# Mutating a nanobody against Psychromonas acylphosphatase

The target is acylphosphatase from Psychromonas: MEEQDIQYVYKAIVKGKVQGVGFRYFTSKQAKRFNVLGHAKNLQDGSVEVLMLAKKASLLSLIQWLENGPETAIVESFEGEFIDVTEIGDEKPSGFSCL

The starting nanobody, numbered sequentially along its chain, is: QVQLQESGGGLVAAGGSLRLSCAASGNTDRIFVTGWYRQAPGKERELVASILLDGRTSYADSVKGRFTISRDNAKNTVYLAMASLKPEDTAVYYCAAAIRYIYNRDGYSTSGYDYWGQGTQVTVSS

This is the structural model for those sequences.
Amino acid sequence: MEEQDIQYVYKAIVKGKVQGVGFRYFTSKQAKRFNVLGHAKNLQDGSVEVLMLAKKASLLSLIQWLENGPETAIVESFEGEFIDVTEIGDEKPSGFSCL
Amino acid sequence: QVQLQESGGGLVAAGGSLRLSCAASGNTDRIFVTGWYRQAPGKERELVASILLDGRTSYADSVKGRFTISRDNAKNTVYLAMASLKPEDTAVYYCAAAIRYIYNRDGYSTSGYDYWGQGTQVTVSS
């Protein structure tokens, strides 16, 4: 994905059976397919934070996929919103990381 | 901040049509969901229709087939086209917008709307 195509930053918290089931891995595969930068990060409460940097269409595609997730996971809910690029610090992701 | 301005309400005979408009201004590019709510006298406010940023729409059973929600992104305006109006459609209609998108495994969006318009009256005479 070309960095010049990044127009939006979106942050979602995904809840359900989403840790230890390949969720971050499969999310990273879909993100790369849709040209989305960011990360999927396990949180201490059992949820996964998904940070997404992309043009709007790519972002919406990944968000739609996250509603179901991979078949190895159970996505019970998620909540997300657009955030300002300044909220991600000085270093923009160059790919999509599992954290 | 987002401001929402409804227009297009009025008095219409049963069987008639109206189109409501909800013009959004301010920091509008973060809106994920826009919805139309209505509140009749003595009743609770109810969701009538909603439209997501990706274009998906949802309708209350009482208005399916008669109402259509749509969006004109160039004008930052969401419309509610109302046809085959009935006296029970009489209400104040509110436009509302949400920044956060909340998804549950039941497949319906449950969101707290962050911004509300002041409402426009629709009165359907028999």

Every structure and binding effect described here is computed, not measured.

1. What happens when the nanobody takes Arg56→Ser in CDR2 and Asn104→Asp in CDR3? Prediction: a large loss, with no reliable binding pose. Arg56 lay against the target's Gln64 and formed a salt bridge with Glu67, which serine cannot do. Asp104 may also be repelled by the target's nearby Glu76. The starting design remains the parent sequence, the best so far.

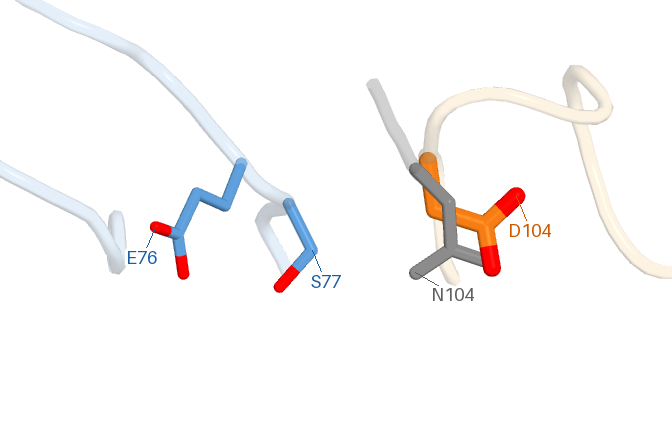
Asn104→Asp beside Glu76 and Ser77, with the old side chain gray, the new one orange and target residues blue. These views use one predicted model apiece and draw its polar contacts as dashes; a bond that most other predictions lack is treated as absent in the text.

2. How does Phe32→Met in CDR1 fare with Tyr103→Asn in CDR3? Prediction: the loss is large, and no dependable complex emerges. Phe32 sat in a hydrophobic patch formed by the target's Tyr10, Leu60, Ile63 and Phe82, while Tyr103 rested on Glu67 and Phe78. Losing either ring could be responsible.

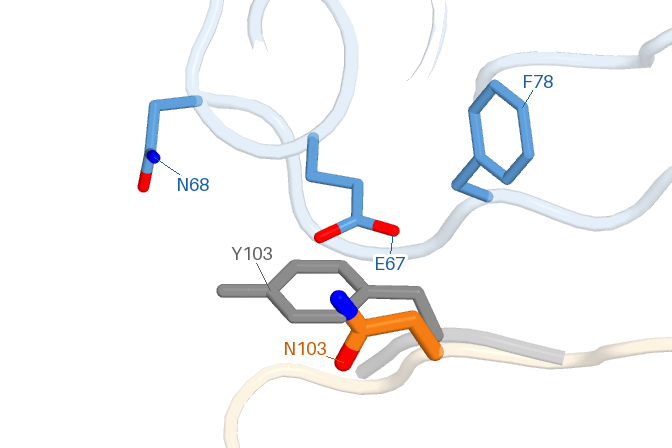
Tyr103→Asn near the target's Glu67, Asn68 and Phe78.

3. What follows from Ile99→Leu and Asn104→His, both in CDR3? Prediction: a gain, making this variant the parent sequence. Leu99 only grazes the target's Gly80 and Glu81, as isoleucine did. His104 settles against Ser77, which asparagine hardly reached. That contact may help, though neither mutation is tested alone.

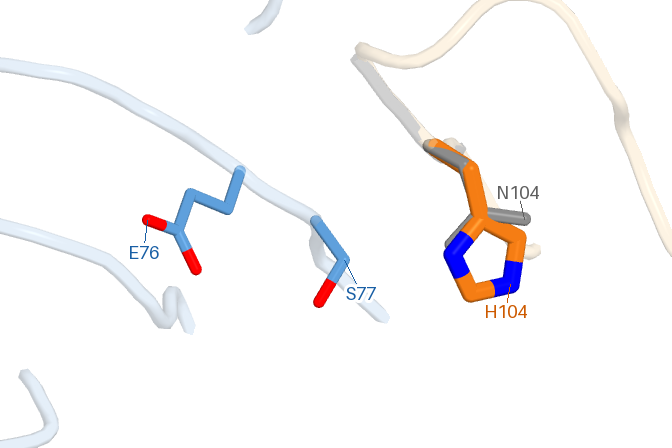
Asn104→His beside the target's Glu76 and Ser77.

4. What do Arg100→Lys and Tyr103→Asp do to CDR3? Prediction: they bring a large loss and leave the pose uncertain. Arg100 formed salt bridges with the target's Glu79 and Glu81, and lysine keeps its charge. Aspartate seems the greater risk, placing a negative charge where tyrosine lay against the target's Glu67.

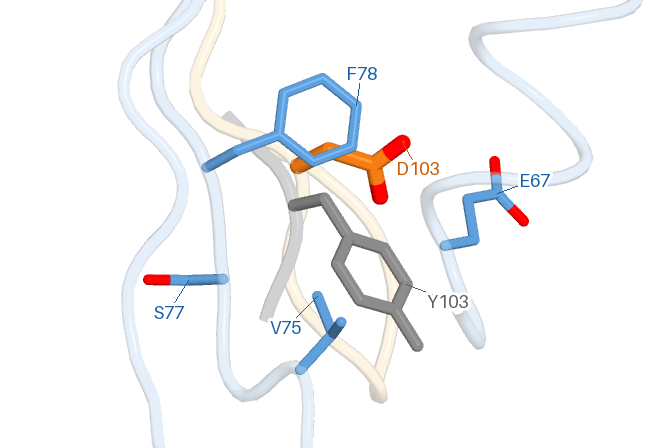
Tyr103→Asp near the target's Glu67, Val75, Ser77 and Phe78.

5. What about Leu53→Phe in CDR2 with Tyr103→Leu? Prediction: a large loss. The bulkier Phe53 keeps the target's Leu60 but trades Phe82 for Gln64, and neighboring binder residue Asp54 loses Leu60 and Gln64. Leu103 retains the backbone hydrogen bond to Phe78 but drops tyrosine's bond to the Glu67 backbone. New CDR1 contacts with the target's Tyr8 and Lys56 suggest a shifted fit.

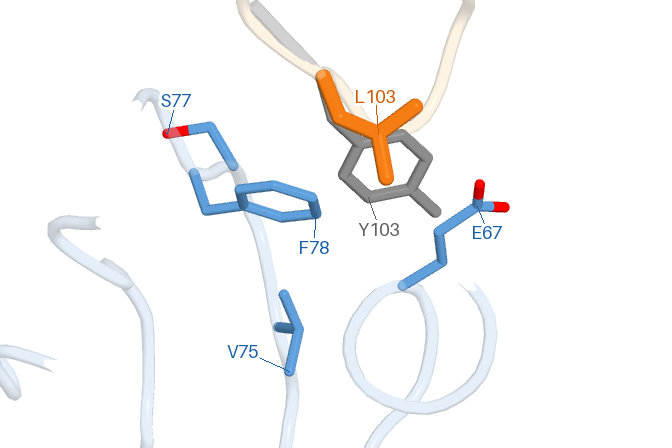
Tyr103→Leu near the target's Glu67, Val75, Ser77 and Phe78.

6. How does CDR3 respond to Tyr101→Gln and His104→Leu? Prediction: this variant suffers a large loss. Tyr101 lay against the target's Ile63 and Phe78 and hydrogen-bonded to Glu67. Glutamine bonds to Tyr10 instead and keeps the backbone link to Gly80, but probably cannot replace the ring's hydrophobic cover. Leu104 only brushes Ser77.

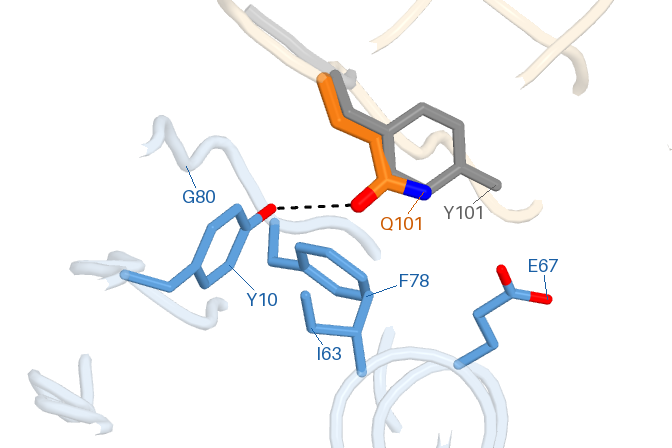
Tyr101→Gln among the target's Tyr10, Ile63, Glu67, Phe78 and Gly80.

7. What is the effect of Tyr101→Met with Arg105→Lys in CDR3? Prediction: a large loss. Met101 retains only the backbone bond to the target's Gly80, suggesting that hydrophobicity alone is insufficient here. Lys105 gives up arginine's backbone bond to Glu76 and its packing along Ile74 to Glu76. The binder's Asp54 also ends up near the like-charged Glu67.

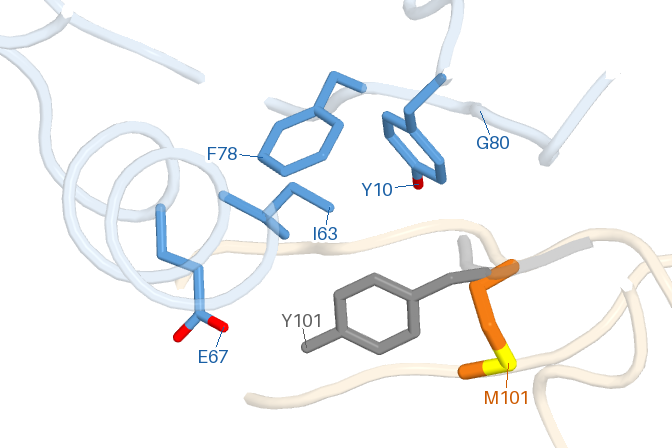
Tyr101→Met among the target's Tyr10, Ile63, Glu67, Phe78 and Gly80.

8. Where do Leu53→Ile and Arg100→Asp lead? Prediction: to a large loss, without a trustworthy pose. Aspartate would face the target's Glu79 and Glu81, plausibly turning attraction into repulsion. Isoleucine branches closer to the backbone and may also fit Leu60 and Phe82 less well than leucine.

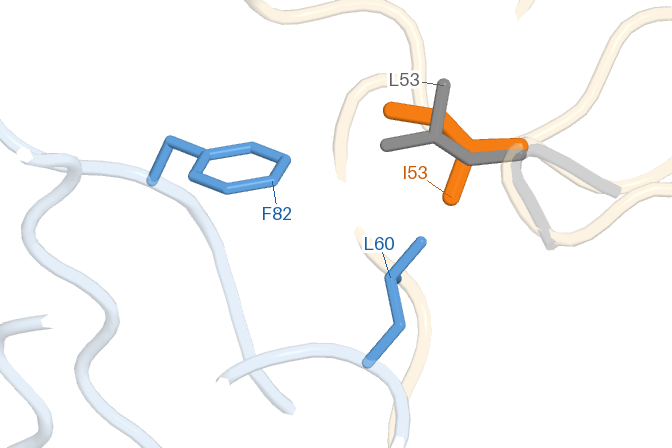
Leu53→Ile near the target's Leu60 and Phe82, with the variant overlaid on the parent sequence's pose.

9. What results from Arg100→Lys with Arg105→Glu? Prediction: essentially no change, so the parent sequence stays. Lys100 keeps the salt bridge to the target's Glu79, though not to Glu81. Glu105 preserves the backbone bond to Glu76 despite the charge reversal, so that bond may matter more than the side chain. Lysine's tolerance here points to Asp103 as the problem in variant 4.

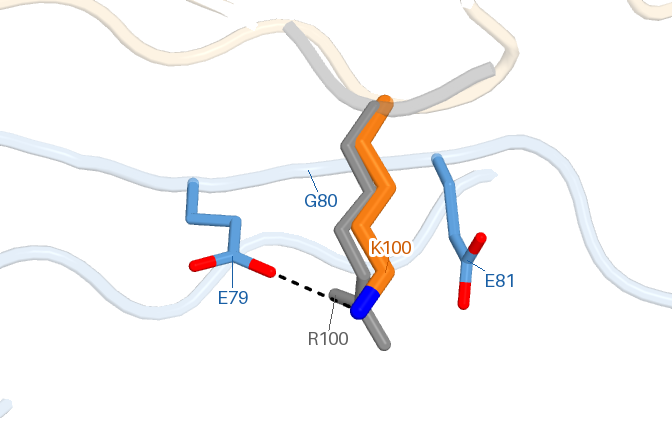
Arg100→Lys beside the target's Glu79, Gly80 and Glu81.

10. How do His104→Ser and Gly107→Pro in CDR3 compare with the parent sequence? Prediction: they produce a loss. The small serine scarcely reaches the target's Ser77, and the binder's Arg105 slips off Val75. Position 107 has no lasting target contact either way, although proline could constrain the loop.

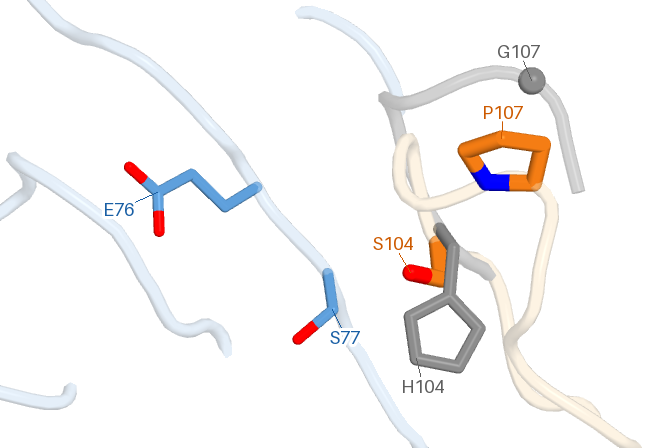
His104→Ser and Gly107→Pro, shown with the target's Glu76 and Ser77.

11. What comes of Ser58→Asn in CDR2 and Tyr103→Thr? Prediction: a gain, and both mutations enter the parent sequence. Thr103 keeps only the backbone bond to the target's Phe78, and residue 58 makes no stable contact before or after. The contacts do not explain the gain, but the ring at 103 appears dispensable.

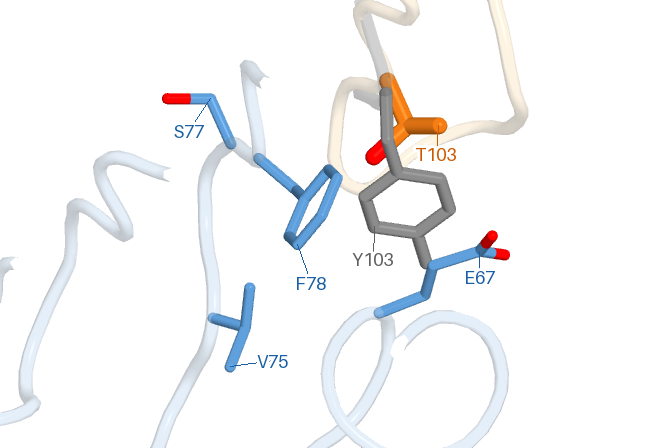
Tyr103→Thr near the target's Glu67, Val75, Ser77 and Phe78.

12. What if Arg56→Ser accompanies His104→Ser? Prediction: a large loss follows, with no convincing placement on the target. His104 only skims the target's Glu76 and Ser77 in this parent sequence, so removing Arg56 from Gln64 and Glu67 seems the likelier cause.

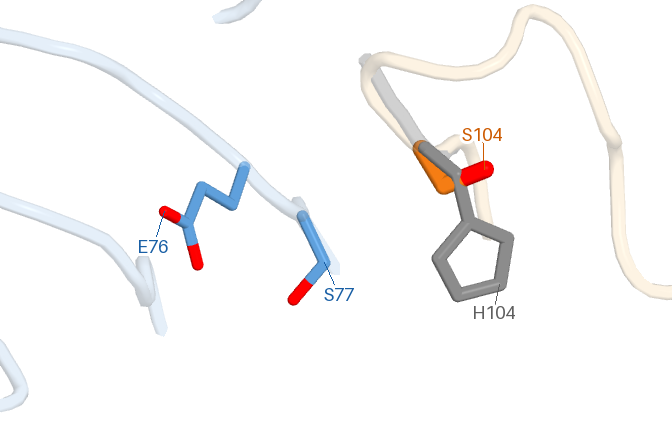
His104→Ser beside the target's Glu76 and Ser77.

13. How does Asp29→Ser in CDR1 combine with Arg56→Leu? Prediction: the pair gives a large loss and an unresolved pose. Asp29 had only a glancing contact with the target's Phe82. Leucine offers bulk but no charge to pair with Glu67, again suggesting that the Arg56 salt bridge matters.

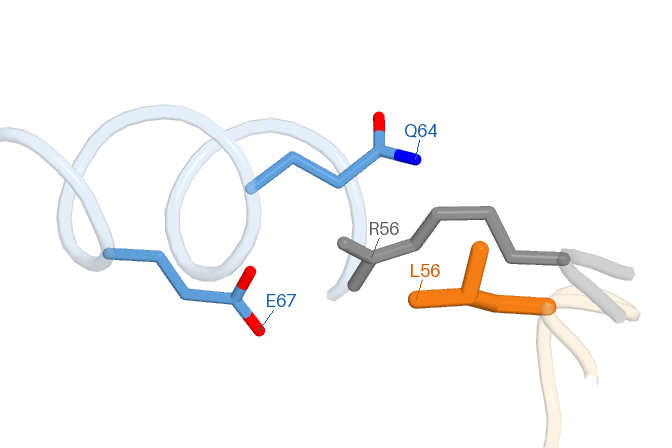
Arg56→Leu near the target's Gln64 and Glu67.

14. What happens with Phe32→Val and Arg56→Ser? Prediction: a large loss. Of the target's hydrophobic patch, the shorter Val32 reaches only Phe82, and Ser56 no longer holds Gln64 or Glu67. The binder's Tyr101 also stops packing against Ile63 and Glu67, as though the grip on the whole helix has loosened.

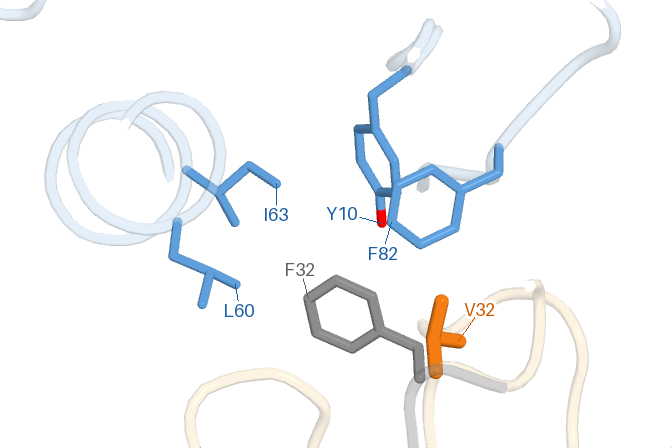
Phe32→Val among the target's Tyr10, Leu60, Ile63 and Phe82.

15. What do Thr103→Arg and Gly112→Val in CDR3 bring? Prediction: a gain, so this variant becomes the parent sequence. Arg103 keeps the backbone bond to the target's Phe78 and reaches Glu67, adding packing and a salt bridge. This is the probable source of the gain, although Val112, which like glycine has no persistent target contact, could act indirectly.

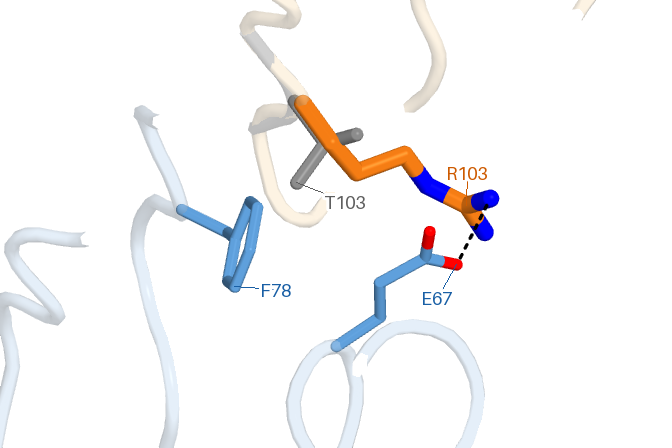
Thr103→Arg beside the target's Glu67 and Phe78.

16. How does Tyr101→Ser fare with Arg103→Lys? Prediction: the loss is large, and the model finds no secure pose. Serine is too small to reproduce tyrosine's contacts with the target's Ile63, Glu67 and Phe78. Lysine preserves the charge at 103, making the missing ring the stronger suspect.

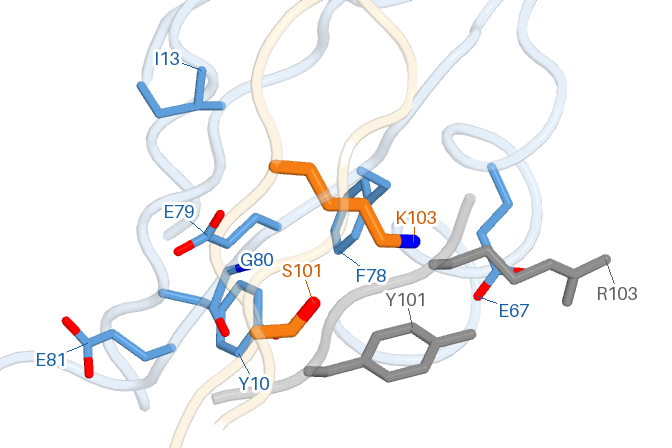
Tyr101→Ser and Arg103→Lys, overlaid on the parent sequence's pose, near target residues including Tyr10, Glu67, Phe78 and Gly80.

17. What is the effect of Tyr101→Phe with Ile102→Leu in CDR3? Prediction: a loss. Phe101 preserves the packing against the target's Ile63, Glu67 and Phe78, but lacks the hydroxyl that bonded to Glu67. Leu102 rests on Glu79 as isoleucine did, while the binder's Arg56 loses contact with Gln64. The milder loss than with other replacements at 101 suggests that ring and hydroxyl both contribute.

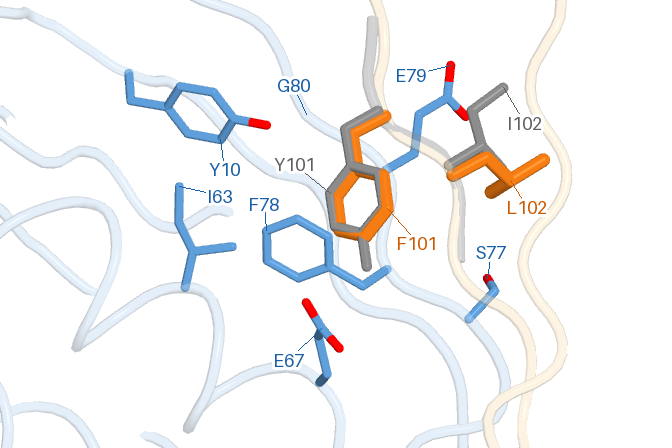
Tyr101→Phe and Ile102→Leu near target residues including Ile63, Glu67, Phe78 and Glu79.

The best design is variant 15, a large predicted gain over the start with a confidently modelled interface. It carries Ser58→Asn, Ile99→Leu, Tyr103→Arg, Asn104→His and Gly112→Val: QVQLQESGGGLVAAGGSLRLSCAASGNTDRIFVTGWYRQAPGKERELVASILLDGRTNYADSVKGRFTISRDNAKNTVYLAMASLKPEDTAVYYCAAALRYIRHRDGYSTSVYDYWGQGTQVTVSS

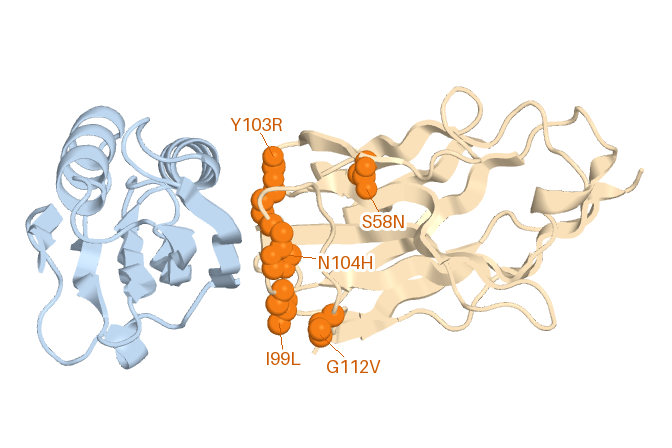
The final complex, with the target pale blue, the binder pale orange and side chains that differ from the start as orange spheres.

The predictions favor a binder that covers the target's hydrophobic patch and complements the acidic residues beside it. Phe32 and Leu53 supply the cover around the target's Leu60 and Phe82. Tyr101 provides a ring for Ile63 and Phe78 and a hydroxyl for Glu67, a target residue that also pairs with the binder's Arg56 and Arg103. Binder residues 101, 103 and 105 run along the target's strand, bonding backbone to backbone with Gly80, Phe78 and Glu76. Histidine appears to suit position 104, and either arginine or lysine position 100.

The predictions discourage removing the ring at 32 or 101, losing the charge at 56, reshaping Leu53, and placing aspartate at 100, 103 or 104, although glutamate is tolerated at 105. Because the mutations come in pairs, these preferences for individual positions remain inferences.